# Side-chain changes in a minibinder against a general stress protein

The starting design is an 82-residue minibinder that rests its second and third helices against the target, a general stress protein FMN-binding split barrel domain-containing protein.

Target sequence: MADDHLTATDAEQEFWKHLKSSNTGMLGIDTPGYHSQPMTAYREEETGTIWFFTRDDTDLARDIAKGGQSGMFTYGSKDQEVWACFHGTLSLHRDQAIIDKHWNPIVAAWYPDGKEDPHLTLIKFDGDDGRVWVSKKGAAGFFFEIAKANLTKTMPNVGGVADVDLG

Starting design: SEETDRFIARVVAITEAELREFFRERPEVRIDPDANFLMGLHAEVMLAVVERYGIEDDEIILRIARGLKAVLEQLAREQQAQ

Binder helix 2 reaches from the target's strands, around Thr24, Gln37 and Thr54, to its helical residues Ile106 and Trp110. Binder helix 3 lies along that same helical stretch, from Pro105 to Trp110. All structures and binding effects described here are computed rather than measured, and may be mistaken.

## Met39 to Ala

Changing binder Met39 to Ala is disfavored by the calculation. The methionine, in helix 2, lies against target Thr54, Arg55 and Trp110, and alanine is probably too short to fill that space. The variant cannot be placed reliably, so the starting design remains the current lead.

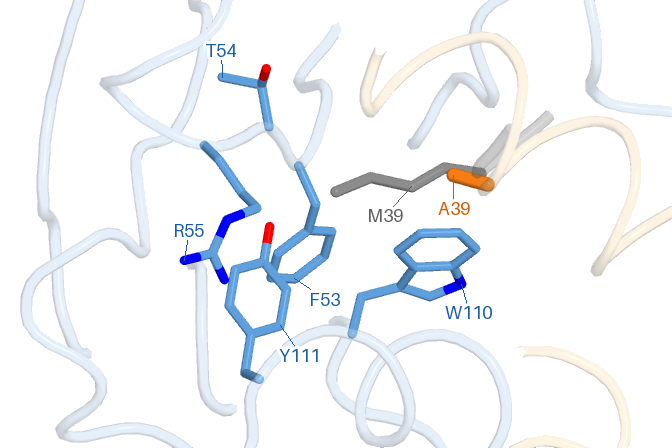
Met39 to Ala, overlaid on the earlier pose, with the old side chain gray, the new one orange, and target residues including Thr54, Arg55 and Trp110 blue. Each close-up shows one of several predicted models, with close polar atoms joined by dashes; the text counts only contacts that most of the models share.

## His42 to Val

The calculation is essentially indifferent to changing binder His42 to Val, and histidine stays. Valine still touches target Trp110 from helix 2 but loses the hydrogen bond to it, suggesting that this bond is dispensable. Nearby, binder Met39 trades target Arg55 for Phe53, and binder Asn36 loses target Gln37.

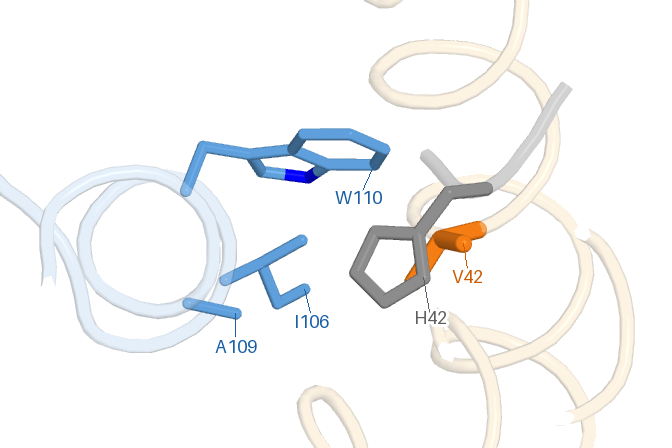
His42 to Val beside target Ile106, Ala109 and Trp110.

## Leu38 to Ile and Met39 to Ser

Together, binder Leu38 to Ile and Met39 to Ser are disfavored. Both original residues meet target Trp110, and the variant has no dependable placement. Earlier branching at 38 or a small polar group at 39 could each spoil packing around the indole; their effects cannot be separated.

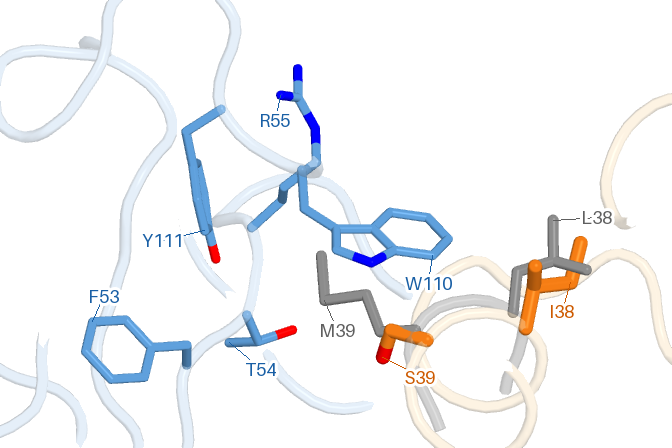
Leu38 to Ile and Met39 to Ser near target Thr54, Arg55 and Trp110.

## Ala65 to Arg

Binder Ala65 to Arg is strongly disfavored. The alanine, in helix 3, only grazes target Pro105, Ile106 and Ala109. With arginine the docking becomes uncertain, plausibly because the helices approach too closely to admit a long, charged side chain.

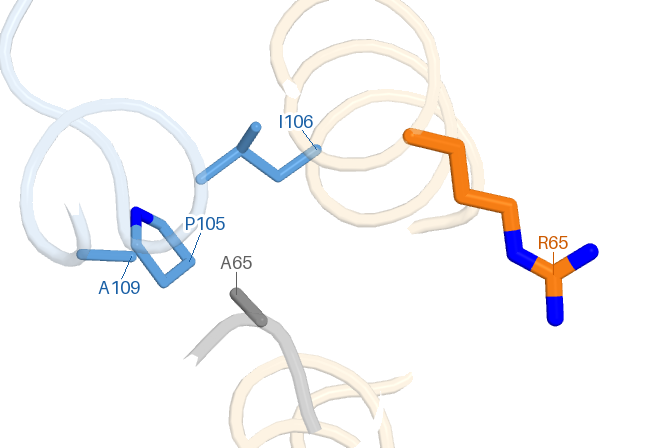
Ala65 to Arg, overlaid on the earlier pose, with target Pro105, Ile106 and Ala109.

## Ala35 to Gln and Asn36 to Tyr

The calculation disfavors combining binder Ala35 to Gln with Asn36 to Tyr. Early in helix 2, Ala35 skims target Arg55, Thr58 and Trp110, while Asn36 hydrogen-bonds to target Thr54 and Thr58. No trustworthy arrangement emerges for the variant. Lost hydrogen bonds or added bulk at either position may be responsible.

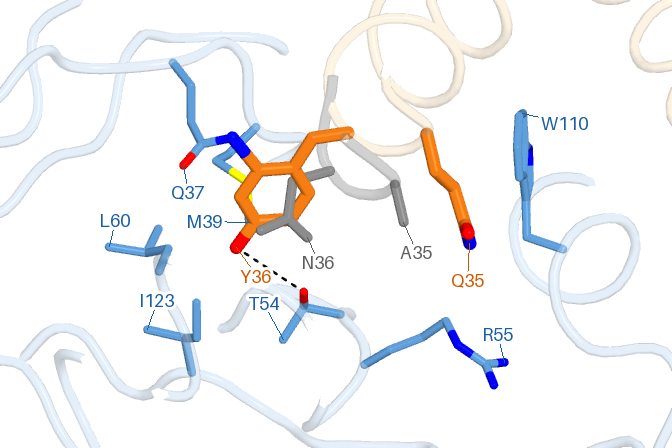
Ala35 to Gln and Asn36 to Tyr among target Gln37, Met39, Thr54, Arg55 and Trp110.

## Ile61 to Ala

Shortening binder Ile61 to Ala is disfavored. Isoleucine, in helix 3, rests on the ring of target Pro105. The variant's position is unresolved, perhaps because a methyl group offers the proline too little nonpolar surface.

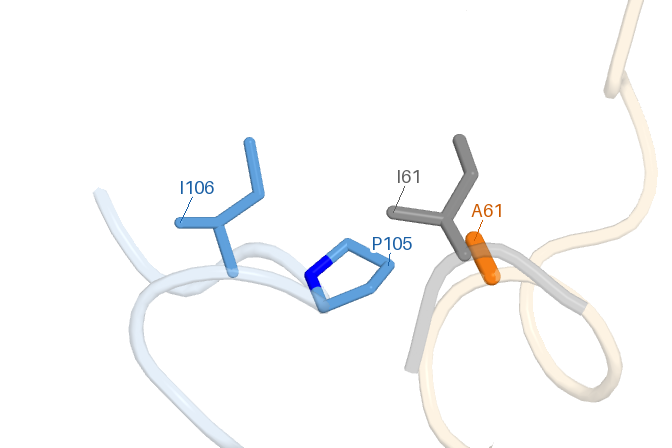
Ile61 to Ala next to target Pro105 and Ile106.

## Asp34 to Ala

The calculation heavily disfavors binder Asp34 to Ala. This loop aspartate hydrogen-bonds to target Gln37 but also sits near the like charge of target Asp59. Alanine removes both features and leaves the docking in doubt, so the polar interaction, or its effect on loop shape, seems to outweigh any repulsion.

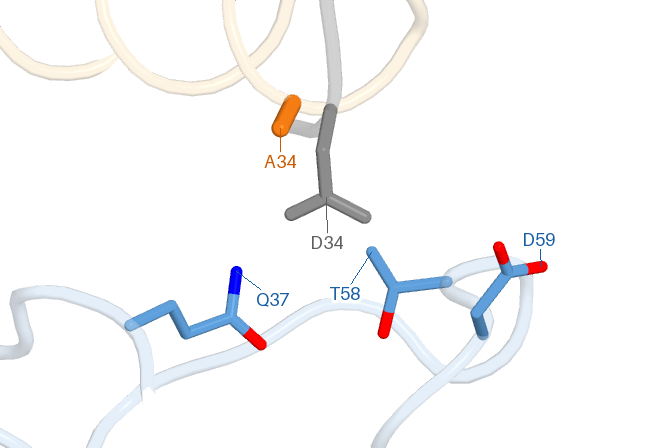
Asp34 to Ala, overlaid on the earlier pose, with target Gln37, Thr58 and Asp59.

## Lys69 to Glu

Changing binder Lys69 to Glu is disfavored by a wide margin. The helix 3 lysine lies against target Trp110, where a long aliphatic stem and positive charge can suit an aromatic ring. Glutamate is shorter and negative, which may explain why no reliable complex is predicted.

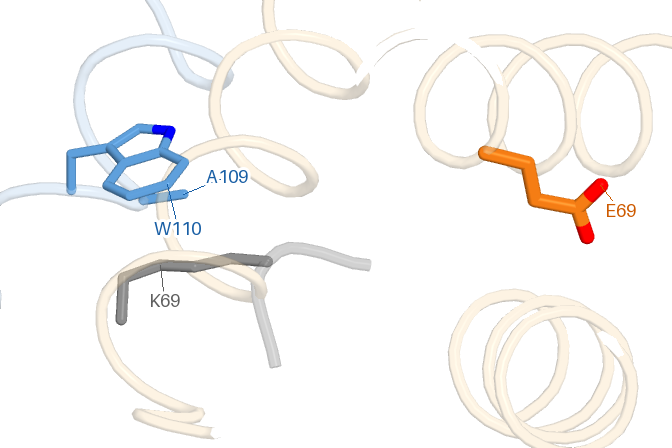
Lys69 to Glu, overlaid on the earlier pose, with target Ala109 and Trp110.

## Arg66 to Met

Binder Arg66 to Met is favored by the calculation, and this variant becomes the current lead. Both side chains reach from helix 3 to target Ala109; elsewhere, binder Asn36 loses contact with target Gln37. Methionine may suit the alanine's nonpolar surface, but the contacts do not explain the gain.

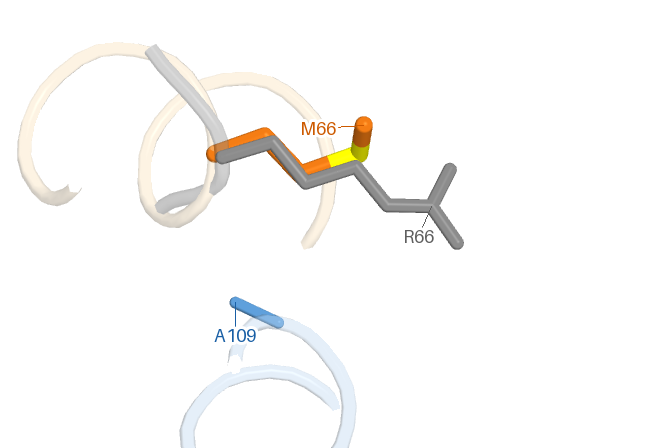
Arg66 to Met beside target Ala109.

## Ala65 to Thr

The calculation strongly disfavors binder Ala65 to Thr. Where alanine sits lightly against target Pro105, Ile106 and Ala109, threonine leaves the binder without a clear placement. Even a modest, branched enlargement appears to crowd this spot.

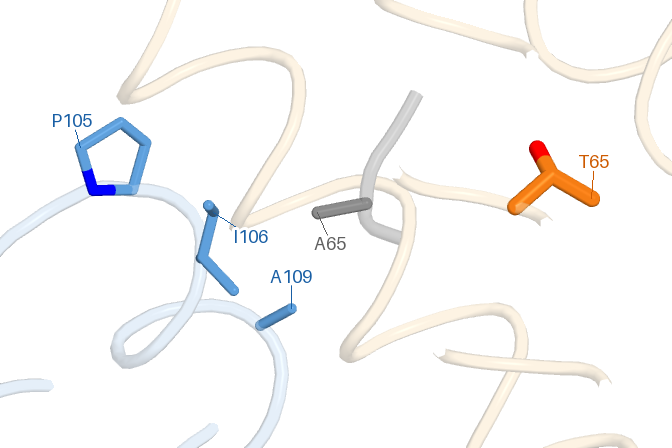
Ala65 to Thr, overlaid on the earlier pose, with target Pro105, Ile106 and Ala109.

## His42 to Leu

Binder His42 to Leu is sharply disfavored. Histidine touches and hydrogen-bonds to target Trp110, whereas the leucine variant cannot be positioned with confidence. Since valine was tolerated without that bond, albeit in the starting design, leucine's shape is a likelier cause than lost polarity.

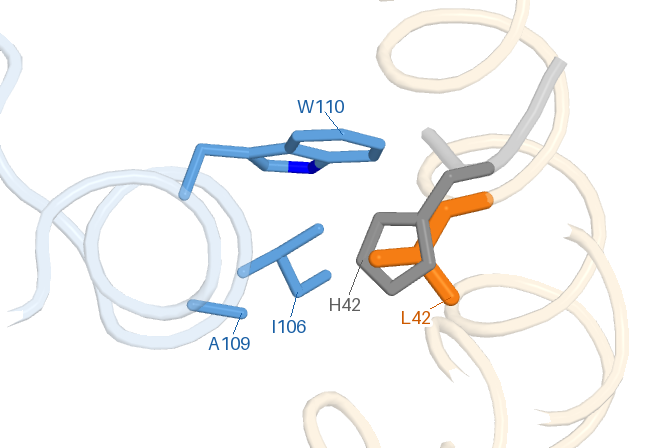
His42 to Leu near target Ile106, Ala109 and Trp110.

## Gly40 to Trp

The calculation favors binder Gly40 to Trp, which joins Met66 in the current lead. Glycine, in helix 2, scarcely reaches target Thr40. Tryptophan spreads over target Thr24, Pro38 and Met39 and hydrogen-bonds to Thr24. Its broad ring and polar NH apparently suit an unfilled space above these strands.

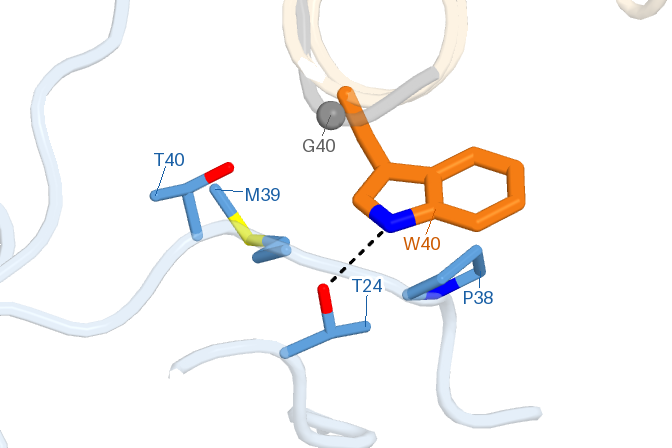
Gly40 to Trp with target Thr24, Pro38, Met39 and Thr40.

## Ala65 to Gln

Binder Ala65 to Gln is heavily disfavored. Alanine's glancing approach to target Pro105, Ile106 and Ala109 gives way to an uncertain complex. Arginine, threonine and glutamine are all larger and more polar than alanine, so crowding or burial of a polar group could account for each result.

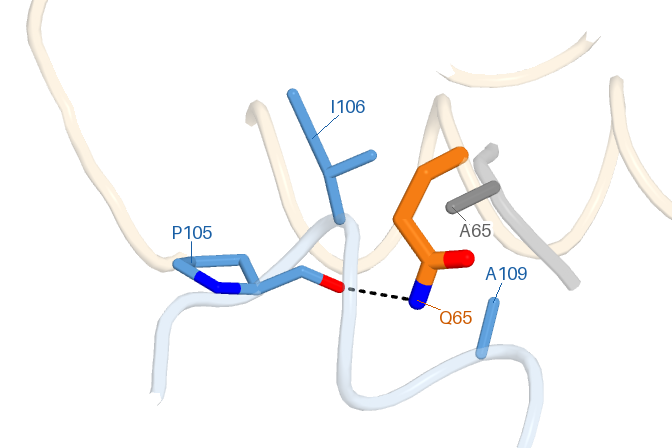
Ala65 to Gln facing target Pro105, Ile106 and Ala109.

## Met46 to Leu

Changing binder Met46 to Leu is strongly disfavored by the calculation. Either residue touches target Ile106 from helix 2, but other contacts shift. Binder Trp40 loses its hydrogen bond to target Thr24 and its contact with target Met39, binder Leu62 leaves target Ala109, and binder Asp34 approaches the negative target Asp59. The branched leucine may displace the binder where flexible methionine adapts.

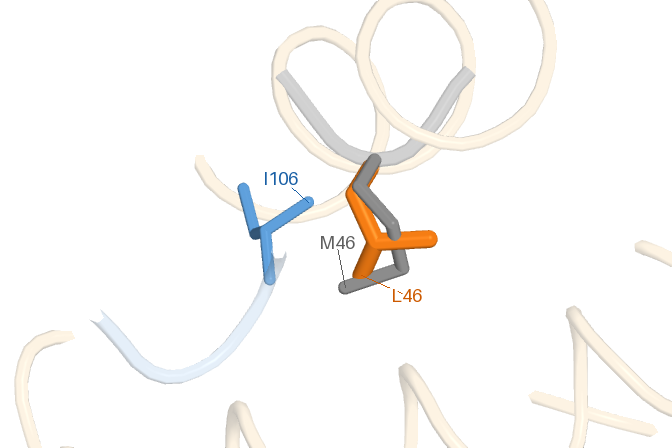
Met46 to Leu against target Ile106.

## Ala43 to His

Binder Ala43 to His is favored and is carried forward with Trp40 and Met66. Alanine, in helix 2, only brushes target Thr40 and Ile106, whereas histidine settles against both. Its ring probably fills the gap between the target's strand and helix.

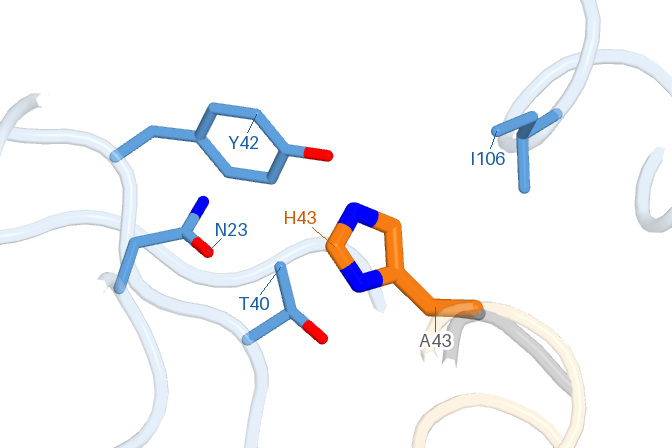
Ala43 to His among target Asn23, Thr40, Tyr42 and Ile106.

## Phe37 to Tyr and Met66 to Arg

Pairing binder Phe37 to Tyr with Met66 to Arg is favored by the calculation, and both changes enter the current lead. Phenylalanine, in helix 2, only skirts target Gln37 and Pro38 by this stage, while tyrosine rests against Pro38. The restored arginine touches target Ala109 as methionine did. Closer ring packing on proline is a plausible contribution, but no variant tests tyrosine alone.

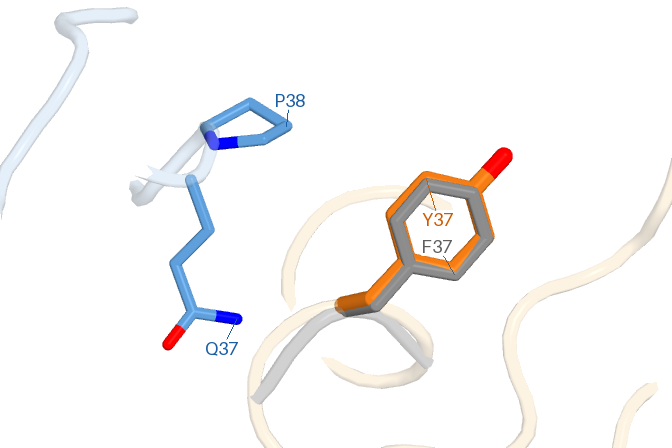
Phe37 to Tyr beside target Gln37 and Pro38.

## Asn36 to Leu

The calculation disfavors binder Asn36 to Leu by a large margin. Asparagine contacts target Met39 and Thr58 and hydrogen-bonds to Thr54. Leucine extends the packing to target Gln37, Thr54 and Leu60 but forfeits the bond, and binder Asp34 nears target Asp59. Broader contact seems a poor substitute for a matched polar group here.

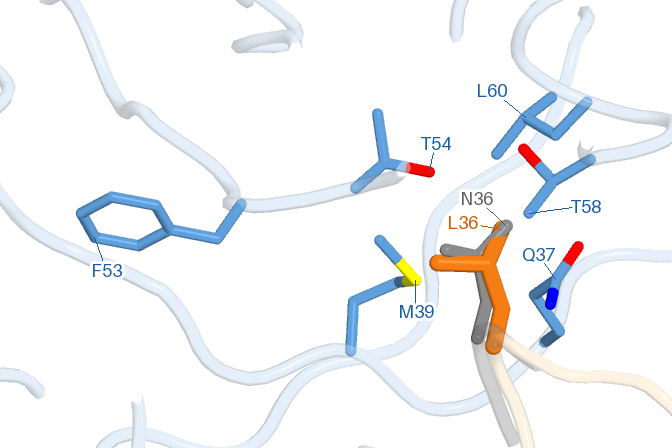
Asn36 to Leu amid target Gln37, Met39, Thr54, Thr58 and Leu60.

## Leu62 to Val

Binder Leu62 to Val is disfavored. From helix 3, leucine spans target Pro105, Ala108 and Ala109, while the shorter valine reaches only Pro105. Reduced coverage of this nonpolar patch is the likely cost.

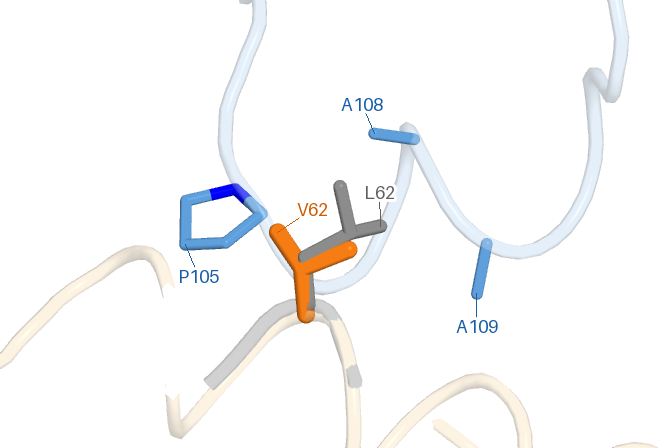
Leu62 to Val with target Pro105, Ala108 and Ala109.

## The resulting design and the target's preferences

The best design carries Phe37 to Tyr, Gly40 to Trp and Ala43 to His, with position 66 back at arginine. The calculation strongly favors it over the start and models its interface with confidence.

Final design: SEETDRFIARVVAITEAELREFFRERPEVRIDPDANYLMWLHHEVMLAVVERYGIEDDEIILRIARGLKAVLEQLAREQQAQ

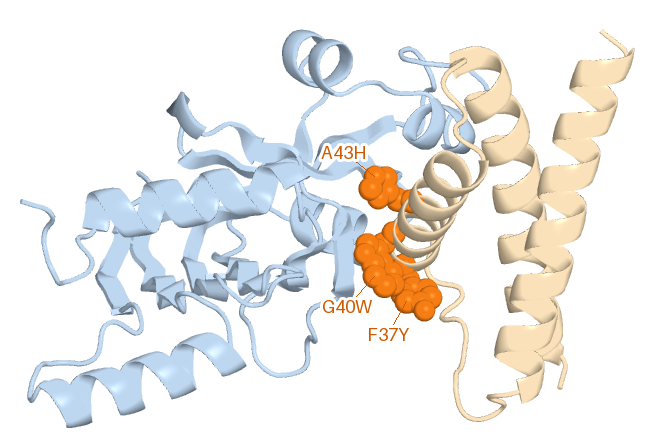
The final complex, with the target pale blue, the binder pale orange, and the changed binder side chains Tyr37, Trp40 and His43 as orange spheres.

Over the target's strands, the predictions favor rings on binder helix 2: tryptophan at 40 to cover target Pro38 and hydrogen-bond to Thr24, histidine at 43 between target Thr40 and Ile106, and, less certainly, tyrosine at 37. They also favor keeping binder Asp34 and Asn36 as polar partners for target Gln37 and Thr54.

Along target Pro105 to Trp110, the predictions favor flexible methionines at binder positions 39 and 46, full-sized aliphatic residues at 61 and 62, and lysine at 69. Binder position 42 accepts histidine or valine, and 66 accepts methionine or arginine, with methionine preferred when compared alone. The binder changes to avoid, on these predictions, are enlarging Ala65, shortening 39, 61 or 62, removing the carboxylate at 34, reversing the charge at 69, and placing leucine at 36, 42 or 46.